Substitutions in a nanobody against a MoaD/ThiS family protein

The target is a MoaD/ThiS family protein from Fusobacterium.

Target sequence: MKINVKYLTKVQKVLGKKKEEFEIEQETDIKSFIENYLLKKHRELKDVFFSNGSYNEEILIFLNDNQETIEGSAKLGEGDNLTFMVAISGG

Starting nanobody, numbered sequentially along the chain: EVQLVESGGGVVQPGGSLRLSCAASGFTSGYEADYWYRQAAGIERELIASIDANGRLKYVDSVKGRFTISRDNSENTMYLQMNSLRAEDTGLYYCARFTFTGSLWGLDDDAVRTYWGQGTLVTVSS

Predicted complex (target, then binder):
């Protein structure tokens, strides 16, 4: 299954990419995707997604333009668009 | 034109309560997520509470059970109810709004925006 990923704000700046395609073996929830695909491929995002051993509360996640949570039950499938960003970046 | 204006700060004794308001004006329709931050002297601004476009609420541990964020869309105003106040709650309280319009897939970074209020001072002192 192919998942289209878009990066905005601090996530895009740390990674240096705007968009990326991932191949996943089966339907996966958002938390498992982050841990098993995204952060496995892009170790530099670990400090963006985690703060003091827990998920960064300023991370916003959108599945097909619908806001989702990391611990939510939403499943990723073929052709889905997943967007990651940090809502408030420094200042 | 676009503004967030905080109000409701003041001096209160430990154990007391305050209700902060954040009045929004000049925003167009779109995605809106609203945040409360606070800043004590000599410390970086910290997130304390949020309400997203779907009404989902989040709080940091230090304020859970004591603070409640809410939003009245008919008045374009967000609130922070602060109960059981402590000396360590003293600081400048800022509201912020994260916003964008349209579909995310076509957006660049400059199409998403964060707006800040001026801050309202809360002093918890005996």
């Amino acid at each position: 299954m192919k998942i289209n990923v878009k990066y905005l704000t601090k996530v895009q700046k740390v990674l240096g990419k705007k968009k990326e395609e991932f191949e996943i073996e089966q339907e996966t929830d958002i938390k498992s995707f982050i841990e098993n695909y995204l952060l496995k491929k892009h170790r530099e995002l670990k400090d963006v997604f985690f703060s003091n051993g827990s998920y960064n509360e300023e991370i916003l996640i959108f599945l097909n333009d619908n806001q989702e949570t990391i611990e939510g039950s939403a499943k990723l499938g073929e052709g889905d668009n997943l967007t990651f960003m940090v809502a408030i970046s420094g200042g | 034109e676009v503004q967030l204006v905080e109000s409701g700060g003041g001096v209160v004794q430990p154990g007391g309560s305050l209700r902060l308001s954040c009045a929004a004006s000049g925003f167009t329709s779109g995605y809106e997520a609203d945040y409360w931050y606070r800043q004590a002297a000599g410390i970086e601004r910290e997130l304390i509470a949020s309400i997203d476009a779907n009404g989902r609420l989040k709080y940091v541990d230090s304020v859970k059970g004591r603070f409640t964020i809410s939003r009245d869309n008919s008045e374009n105003t967000m609130y922070l109810q602060m109960n059981s106040l402590r000396a360590e709650d003293t600081g400048l309280y800022y509201c912020a709004r994260f916003t964008f319009t349209g579909s995310l897939w076509g957006l660049d970074d400059d199409a998403v925006r964060t707006y800040w209020g001026q801050g309202t001072l809360v002093t918890v002192s005996s």

Every structure here, and every verdict on binding, comes from computation rather than measurement.

The binder's Tyr35, in CDR1, rests against target Ala87 and Ile88. Is changing Tyr35 to Leu good or bad for binding?

Prediction: Very bad. The variant cannot be placed reliably on the target. Leucine is hydrophobic too, but may lack the reach and flat face this patch calls for. The starting sequence remains the working design.

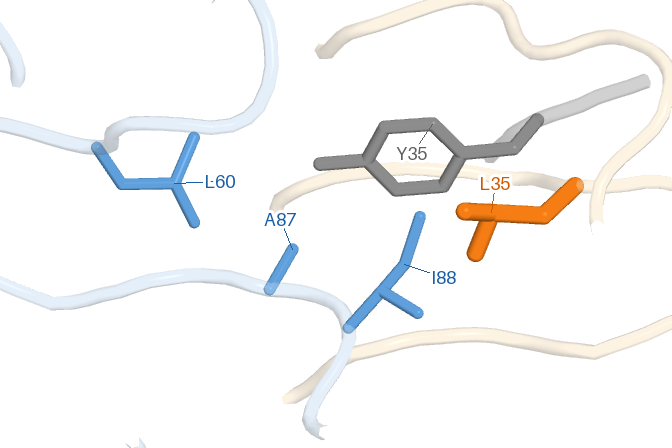
Tyr35 to Leu beside target Leu60, Ala87 and Ile88, with the old side chain gray, the new one orange and target residues blue. Each close-up shows one of several predicted models, with close polar atoms joined by dashes; the text counts only contacts that most of the models share.

Imagine changing only Asp52 to Thr, at a CDR2 position that touches target Gln67. How would affinity compare?

Prediction: Much lower. Again no dependable bound arrangement emerges. Losing the charge or adding a branch near the backbone might disturb the loop. Asp52 stays.

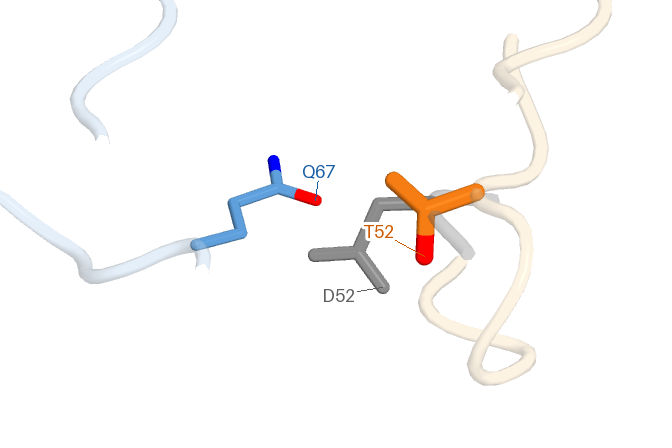
Asp52 to Thr beside target Gln67.

Binder Arg56 lies against target Thr69, while Leu104 in CDR3 contacts target Phe62, Thr83 and Met85 and hydrogen-bonds through its backbone to Asp65. Does Arg56 to Lys with Leu104 to Phe make a better binder?

Prediction: No, a worse one. Lys56 still meets Thr69, but Phe104 lies against Phe62 and Asp65, giving up Thr83, Met85 and the backbone bond. Binder Asp108 also loses its salt bridge to target Lys18. The ring may fit poorly, though either substitution could be responsible. Neither is kept.

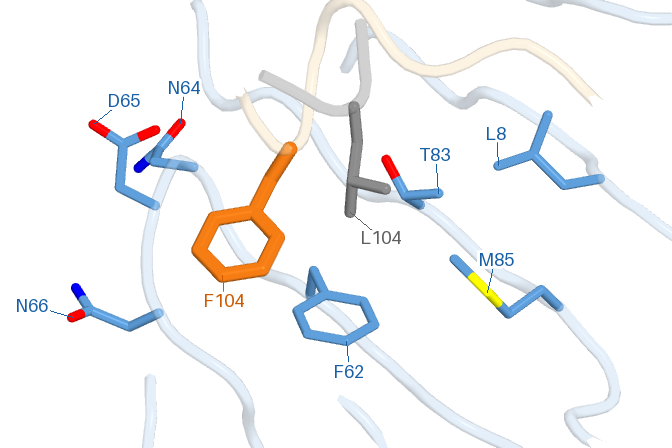
Leu104 to Phe among target Phe62, Asp65, Thr83 and Met85.

The backbone of binder Leu107 hydrogen-bonds to target Lys6. Good or bad for binding: Leu107 to Asp?

Prediction: Bad. The variant's placement is uncertain, so contacts cannot explain the result. Although any side chain might seem compatible with a backbone bond, aspartate could change the shape CDR3 prefers. Leu107 stays.

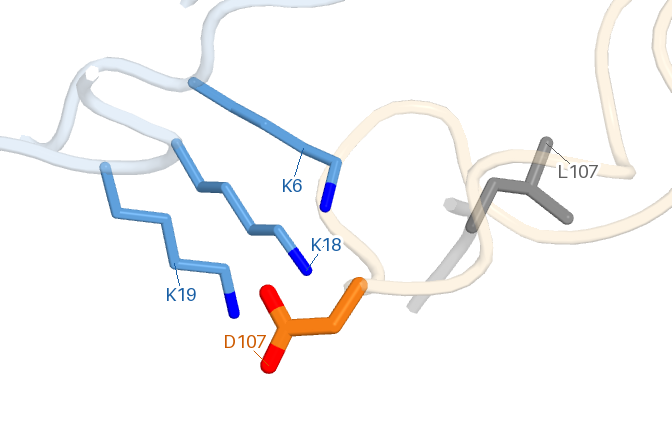
Leu107 to Asp, overlaid on the earlier design's pose, near target Lys6, Lys18 and Lys19.

Suppose we combine Lys58 to Arg with Leu104 to Ile. Lys58, in CDR2, has no consistent partner, and Leu104 sits on target Phe62, Thr83 and Met85, its backbone bonded to Asp65. What happens to affinity?

Prediction: It rises. Arg58 forms a salt bridge with target Glu57, and Ile104 touches Phe62 and Thr83, although the bridge from binder Asp108 to target Lys18 is lost. Arginine's longer reach toward an acidic residue plausibly helps, but the credit cannot be divided. Both substitutions enter the working design.

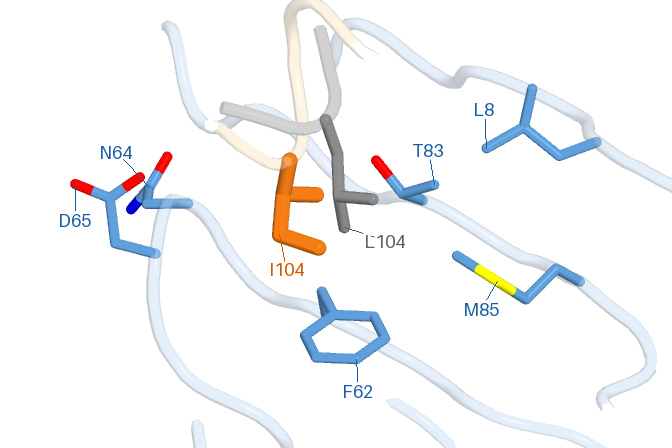
Leu104 to Ile among target Leu8, Phe62, Thr83 and Met85.

Binder Ala53 only grazes target Gln67. Is the Ala53 to Gly variant the better binder?

Prediction: Yes. The Gly53 backbone hydrogen-bonds to Gln67, and binder Asn54 gains a bond to that residue's backbone. Elsewhere, binder Ile104 replaces Leu107 against target Leu8, and binder Leu47 loses touch with target Glu57. Glycine's flexibility and small size probably let CDR2 settle around Gln67. Gly53 is carried forward.

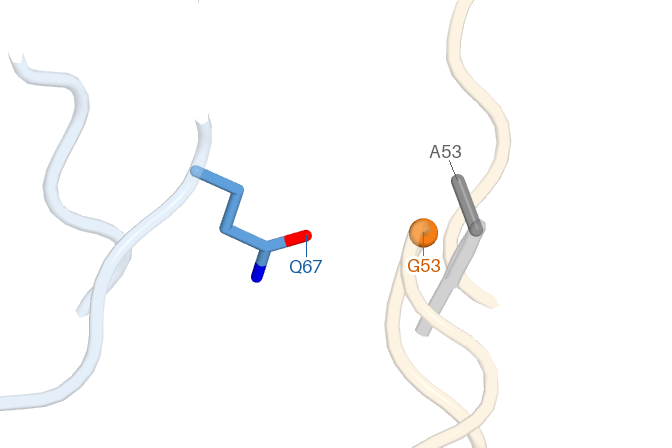
Ala53 to Gly beside target Gln67.

In CDR3, Asp109 hydrogen-bonds to the backbone of target Thr9. Is Asp109 to Tyr good or bad for binding?

Prediction: Bad. Tyrosine spreads over target Thr9, Gln12 and Lys13 and hydrogen-bonds to Lys13, but the bond to the Thr9 backbone is gone. A well-placed carboxylate seems worth more here than broader contact, and Asp109 remains.

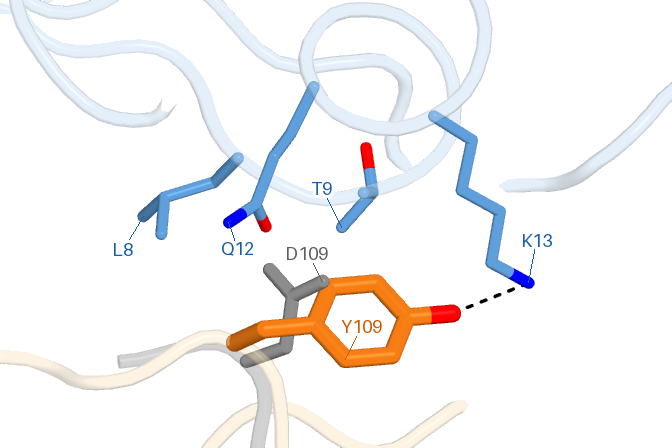
Asp109 to Tyr near target Leu8, Thr9, Gln12 and Lys13.

Picture a variant differing only by Gly53 to Tyr, where the binder's backbone now bonds to target Gln67. How would its affinity compare?

Prediction: Lower. Tyr53 hardly reaches Gln67, and both its backbone bond and that of binder Asn54 to this residue disappear. Binder Ser103 also loses its bond to target Asp65. As with alanine, a side chain here appears to hinder close approach. Gly53 stays.

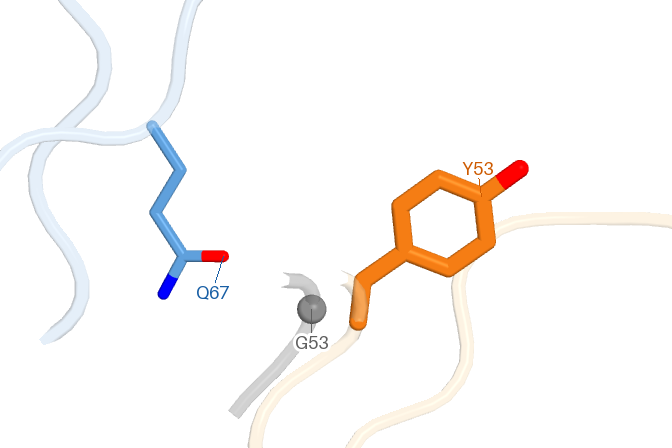
Gly53 to Tyr beside target Gln67.

Next door, binder Asn54 hydrogen-bonds to the backbone of target Gln67. Does Asn54 to His improve the binder?

Prediction: No, it is far worse. His54 leans on Gln67 without that bond, and the bond from binder Gly53 goes too. The bulkier ring probably cannot reproduce the geometry of asparagine's amide. Asn54 is retained.

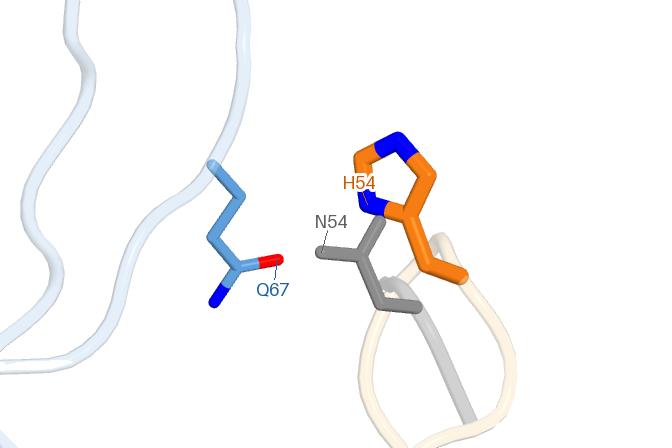
Asn54 to His beside target Gln67.

Binder Tyr35 covers target Ala87 and Ile88, while binder Asp108 merely brushes target Lys6 and Leu8. Good or bad for binding: Tyr35 to Trp with Asp108 to Leu?

Prediction: Bad. Trp35 keeps the old partners and adds target Glu57 and Glu58, while Leu108 remains peripheral. Binder Thr114 loses contact with target Ile88, and binder Ile104 with target Leu8. The larger ring may crowd its neighbors, but the loss of aspartate could also matter. Both substitutions are dropped.

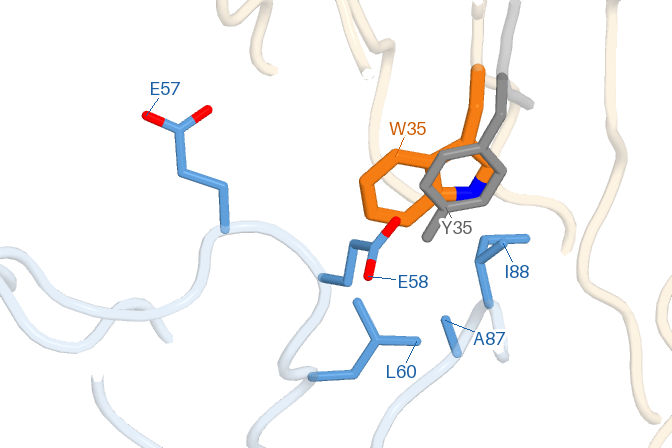
Tyr35 to Trp among target Glu57, Glu58, Ala87 and Ile88.

Imagine Tyr31 to Arg together with Tyr59 to Gly. Tyr31, in CDR1, lies across target Leu60, Phe62 and Gln67 and hydrogen-bonds to Gln67, whereas Tyr59 skims target Glu57. Where would affinity stand?

Prediction: Far below that of the working design. Arg31 trades those contacts for a bond to the backbone of target Asp65, and Gly59 has no lasting partner. Binder Ile104 loses its hold on target Lys6, Leu8 and Met85. Taking a ring off a hydrophobic patch is a likely cost, though glycine could also loosen the nanobody's fold. Both tyrosines stay.

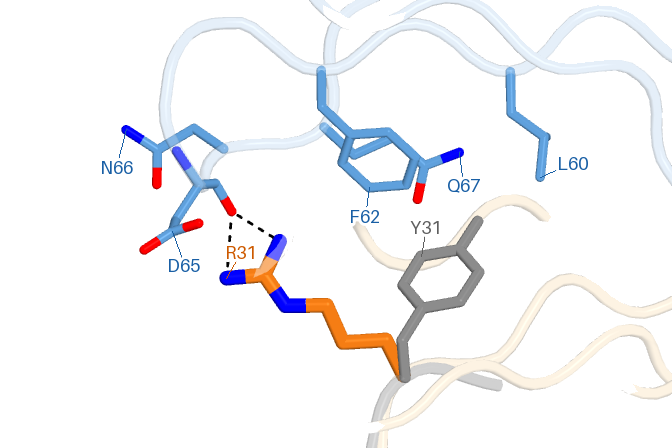
Tyr31 to Arg near target Leu60, Phe62, Asp65 and Gln67.

Val112, in CDR3, is just within reach of target Leu8 and Thr9. Is the Val112 to Leu variant the better binder?

Prediction: Yes. Leu112 settles against Leu8, suggesting that the longer side chain closes a hydrophobic gap. The salt bridge from binder Arg58 to target Glu57, which comes and goes between models, returns. Binder Trp105 loses contact with target Lys19, and binder Thr114 its bond to the backbone of target Ala87. Leu112 joins the working design.

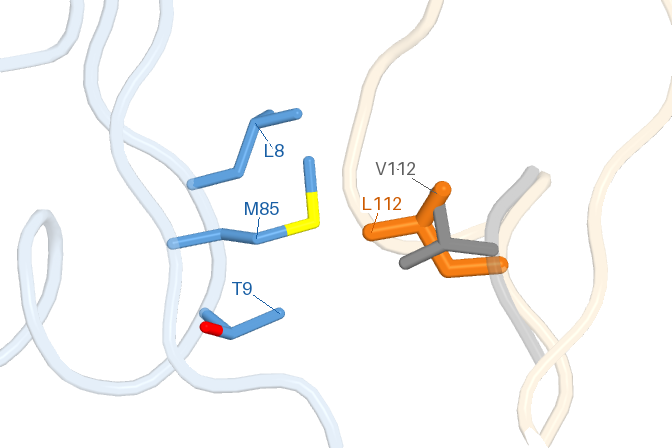
Val112 to Leu near target Leu8, Thr9 and Met85.

Binder Phe100 rests on target Phe62. Is Phe100 to Ile good or bad for binding?

Prediction: Very bad. Ile100 touches both Phe62 and target Met85, but binder Ile104 loses its backbone bond to target Lys6 and its contacts with Leu8 and Met85. The ring may both pair with Phe62 and brace CDR3. Phe100 stays.

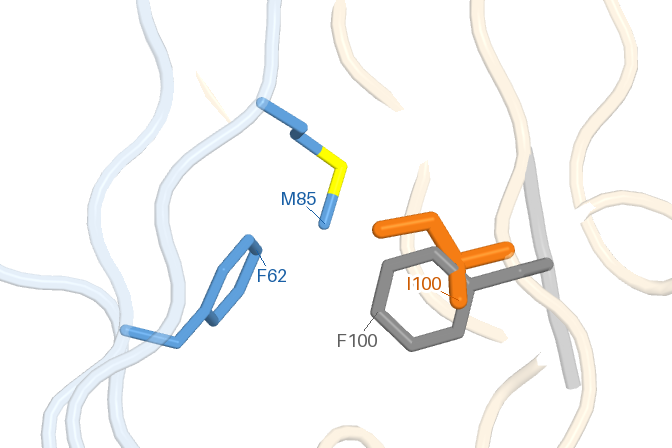
Phe100 to Ile beside target Phe62 and Met85.

Consider Tyr31 to His alone, replacing the ring that spans target Leu60, Phe62 and Gln67 and bonds to Gln67. How would affinity compare?

Prediction: Lower. His31 preserves the Phe62 and Gln67 interactions but misses Leu60. Binder Asp52 loses a hydrogen bond to Gln67, and binder Arg58 a salt bridge to target Glu71. A smaller, more polar ring probably covers this patch less well. Tyr31 remains.

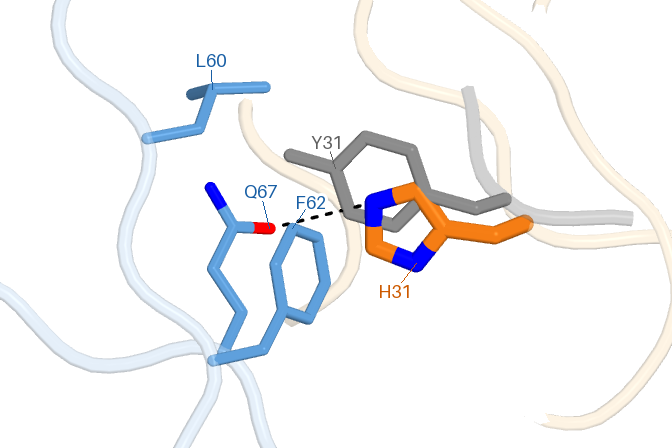
Tyr31 to His near target Leu60, Phe62 and Gln67.

Binder Arg58 now forms salt bridges with target Glu57 and Glu71. Binder Ile104 contacts target Leu8, Phe62 and Met85, with backbone bonds to Lys6 and Asp65. Does reverting Arg58 to Lys and Ile104 to Leu give a better binder?

Prediction: No, a worse one. Lys58 bridges only to Glu57, and Leu104 keeps the backbone bonds but exchanges Leu8 for target Thr83. Either loss could matter, since the pair again changes together. Arg58 and Ile104 stay.

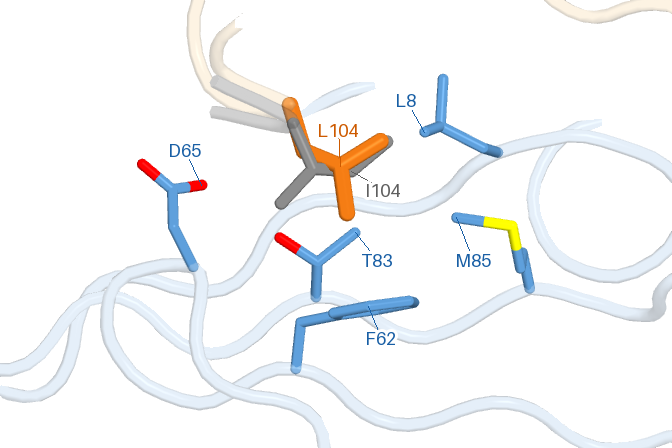
Ile104 to Leu among target Leu8, Phe62, Thr83 and Met85.

Binder Asn54 bonds to the backbone of target Gln67, and binder Ile104 still sits on target Leu8, Phe62 and Met85. Good or bad for binding: Asn54 to Tyr with Ile104 to Leu?

Prediction: Very bad. Tyr54 keeps the hydrogen bond and lies against target Asn66 and Gln67, while Leu104 loses Leu8. These contacts do not explain so large a drop. The histidine result suggests that position 54 dislikes rings, but tyrosine is not tested alone. Neither substitution is kept.

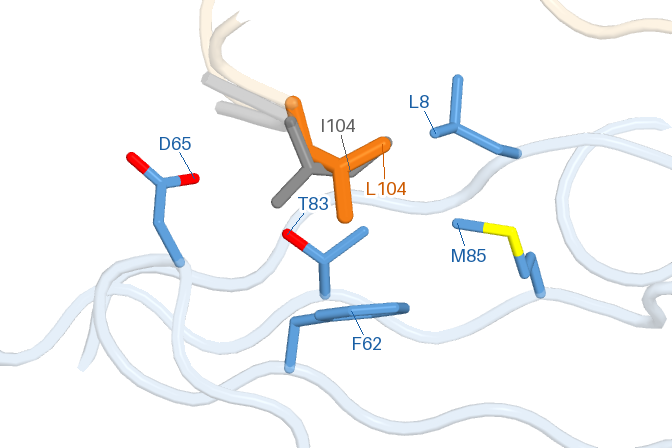
Ile104 to Leu near target Leu8, Phe62, Asp65 and Met85.

Phe98, in CDR3, nestles against target Leu60, Met85 and Ala87. Imagine changing only Phe98 to Tyr. What happens to affinity?

Prediction: It falls. Tyr98 keeps those partners and adds target Ile88, while binder Asp52 loses its bond to target Gln67. Placing a hydroxyl among hydrophobic residues may cost more than the added contact returns. Phe98 stays.

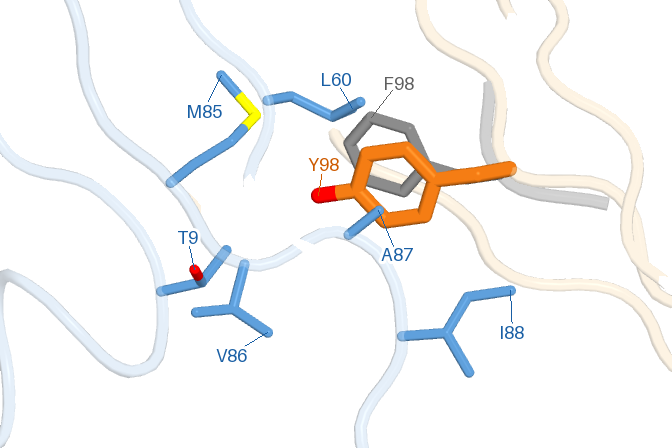
Phe98 to Tyr among target Leu60, Met85, Ala87 and Ile88.

The best design overall carries Ala53 to Gly, Lys58 to Arg, Leu104 to Ile and Val112 to Leu. It is predicted to bind far better than the starting nanobody, and its interface is modelled with confidence.

Final sequence: EVQLVESGGGVVQPGGSLRLSCAASGFTSGYEADYWYRQAAGIERELIASIDGNGRLRYVDSVKGRFTISRDNSENTMYLQMNSLRAEDTGLYYCARFTFTGSIWGLDDDALRTYWGQGTLVTVSS

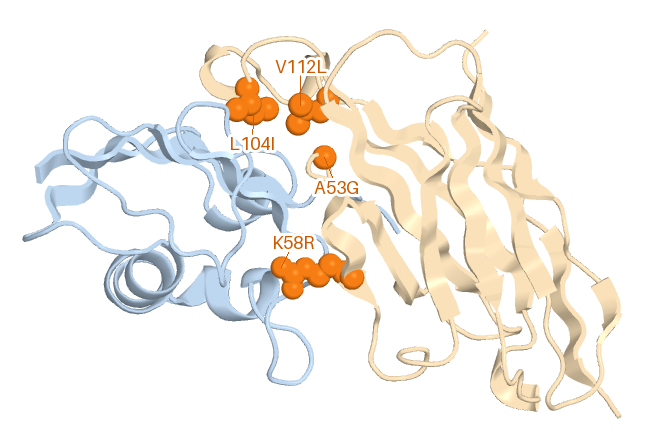
The whole final complex, with the target pale blue, the binder pale orange and side chains that differ from the start as orange spheres.

So what does this target want from a binder? Over its hydrophobic surface of Leu60, Phe62, Met85, Ala87 and Ile88, the predictions favor particular binder rings: tyrosine at 31 and 35, phenylalanine at 98 and 100. Near target Leu8 they favor aliphatic side chains that reach it, Leu112 and Ile104. The isoleucine is supported only in company with binder Arg58, which faces the target's acidic Glu57 and Glu71.

Around target Gln67, the predictions favor the binder's compact Asp52, Gly53 and Asn54, all able to hydrogen-bond at close range. They also favor keeping Leu107 by target Lys6 and Asp109 by the backbone of target Thr9. Binder Tyr37, Trp105 and Trp116 take part in the modelled interface too, but no variant tests them.

What the predictions discourage is swapping interface rings for aliphatic side chains, making those rings more polar, or putting bulky residues at 53 and 54. Added contact is an unreliable guide here, because several substitutions that touch more of the target come with lost interactions elsewhere and weaker predicted binding.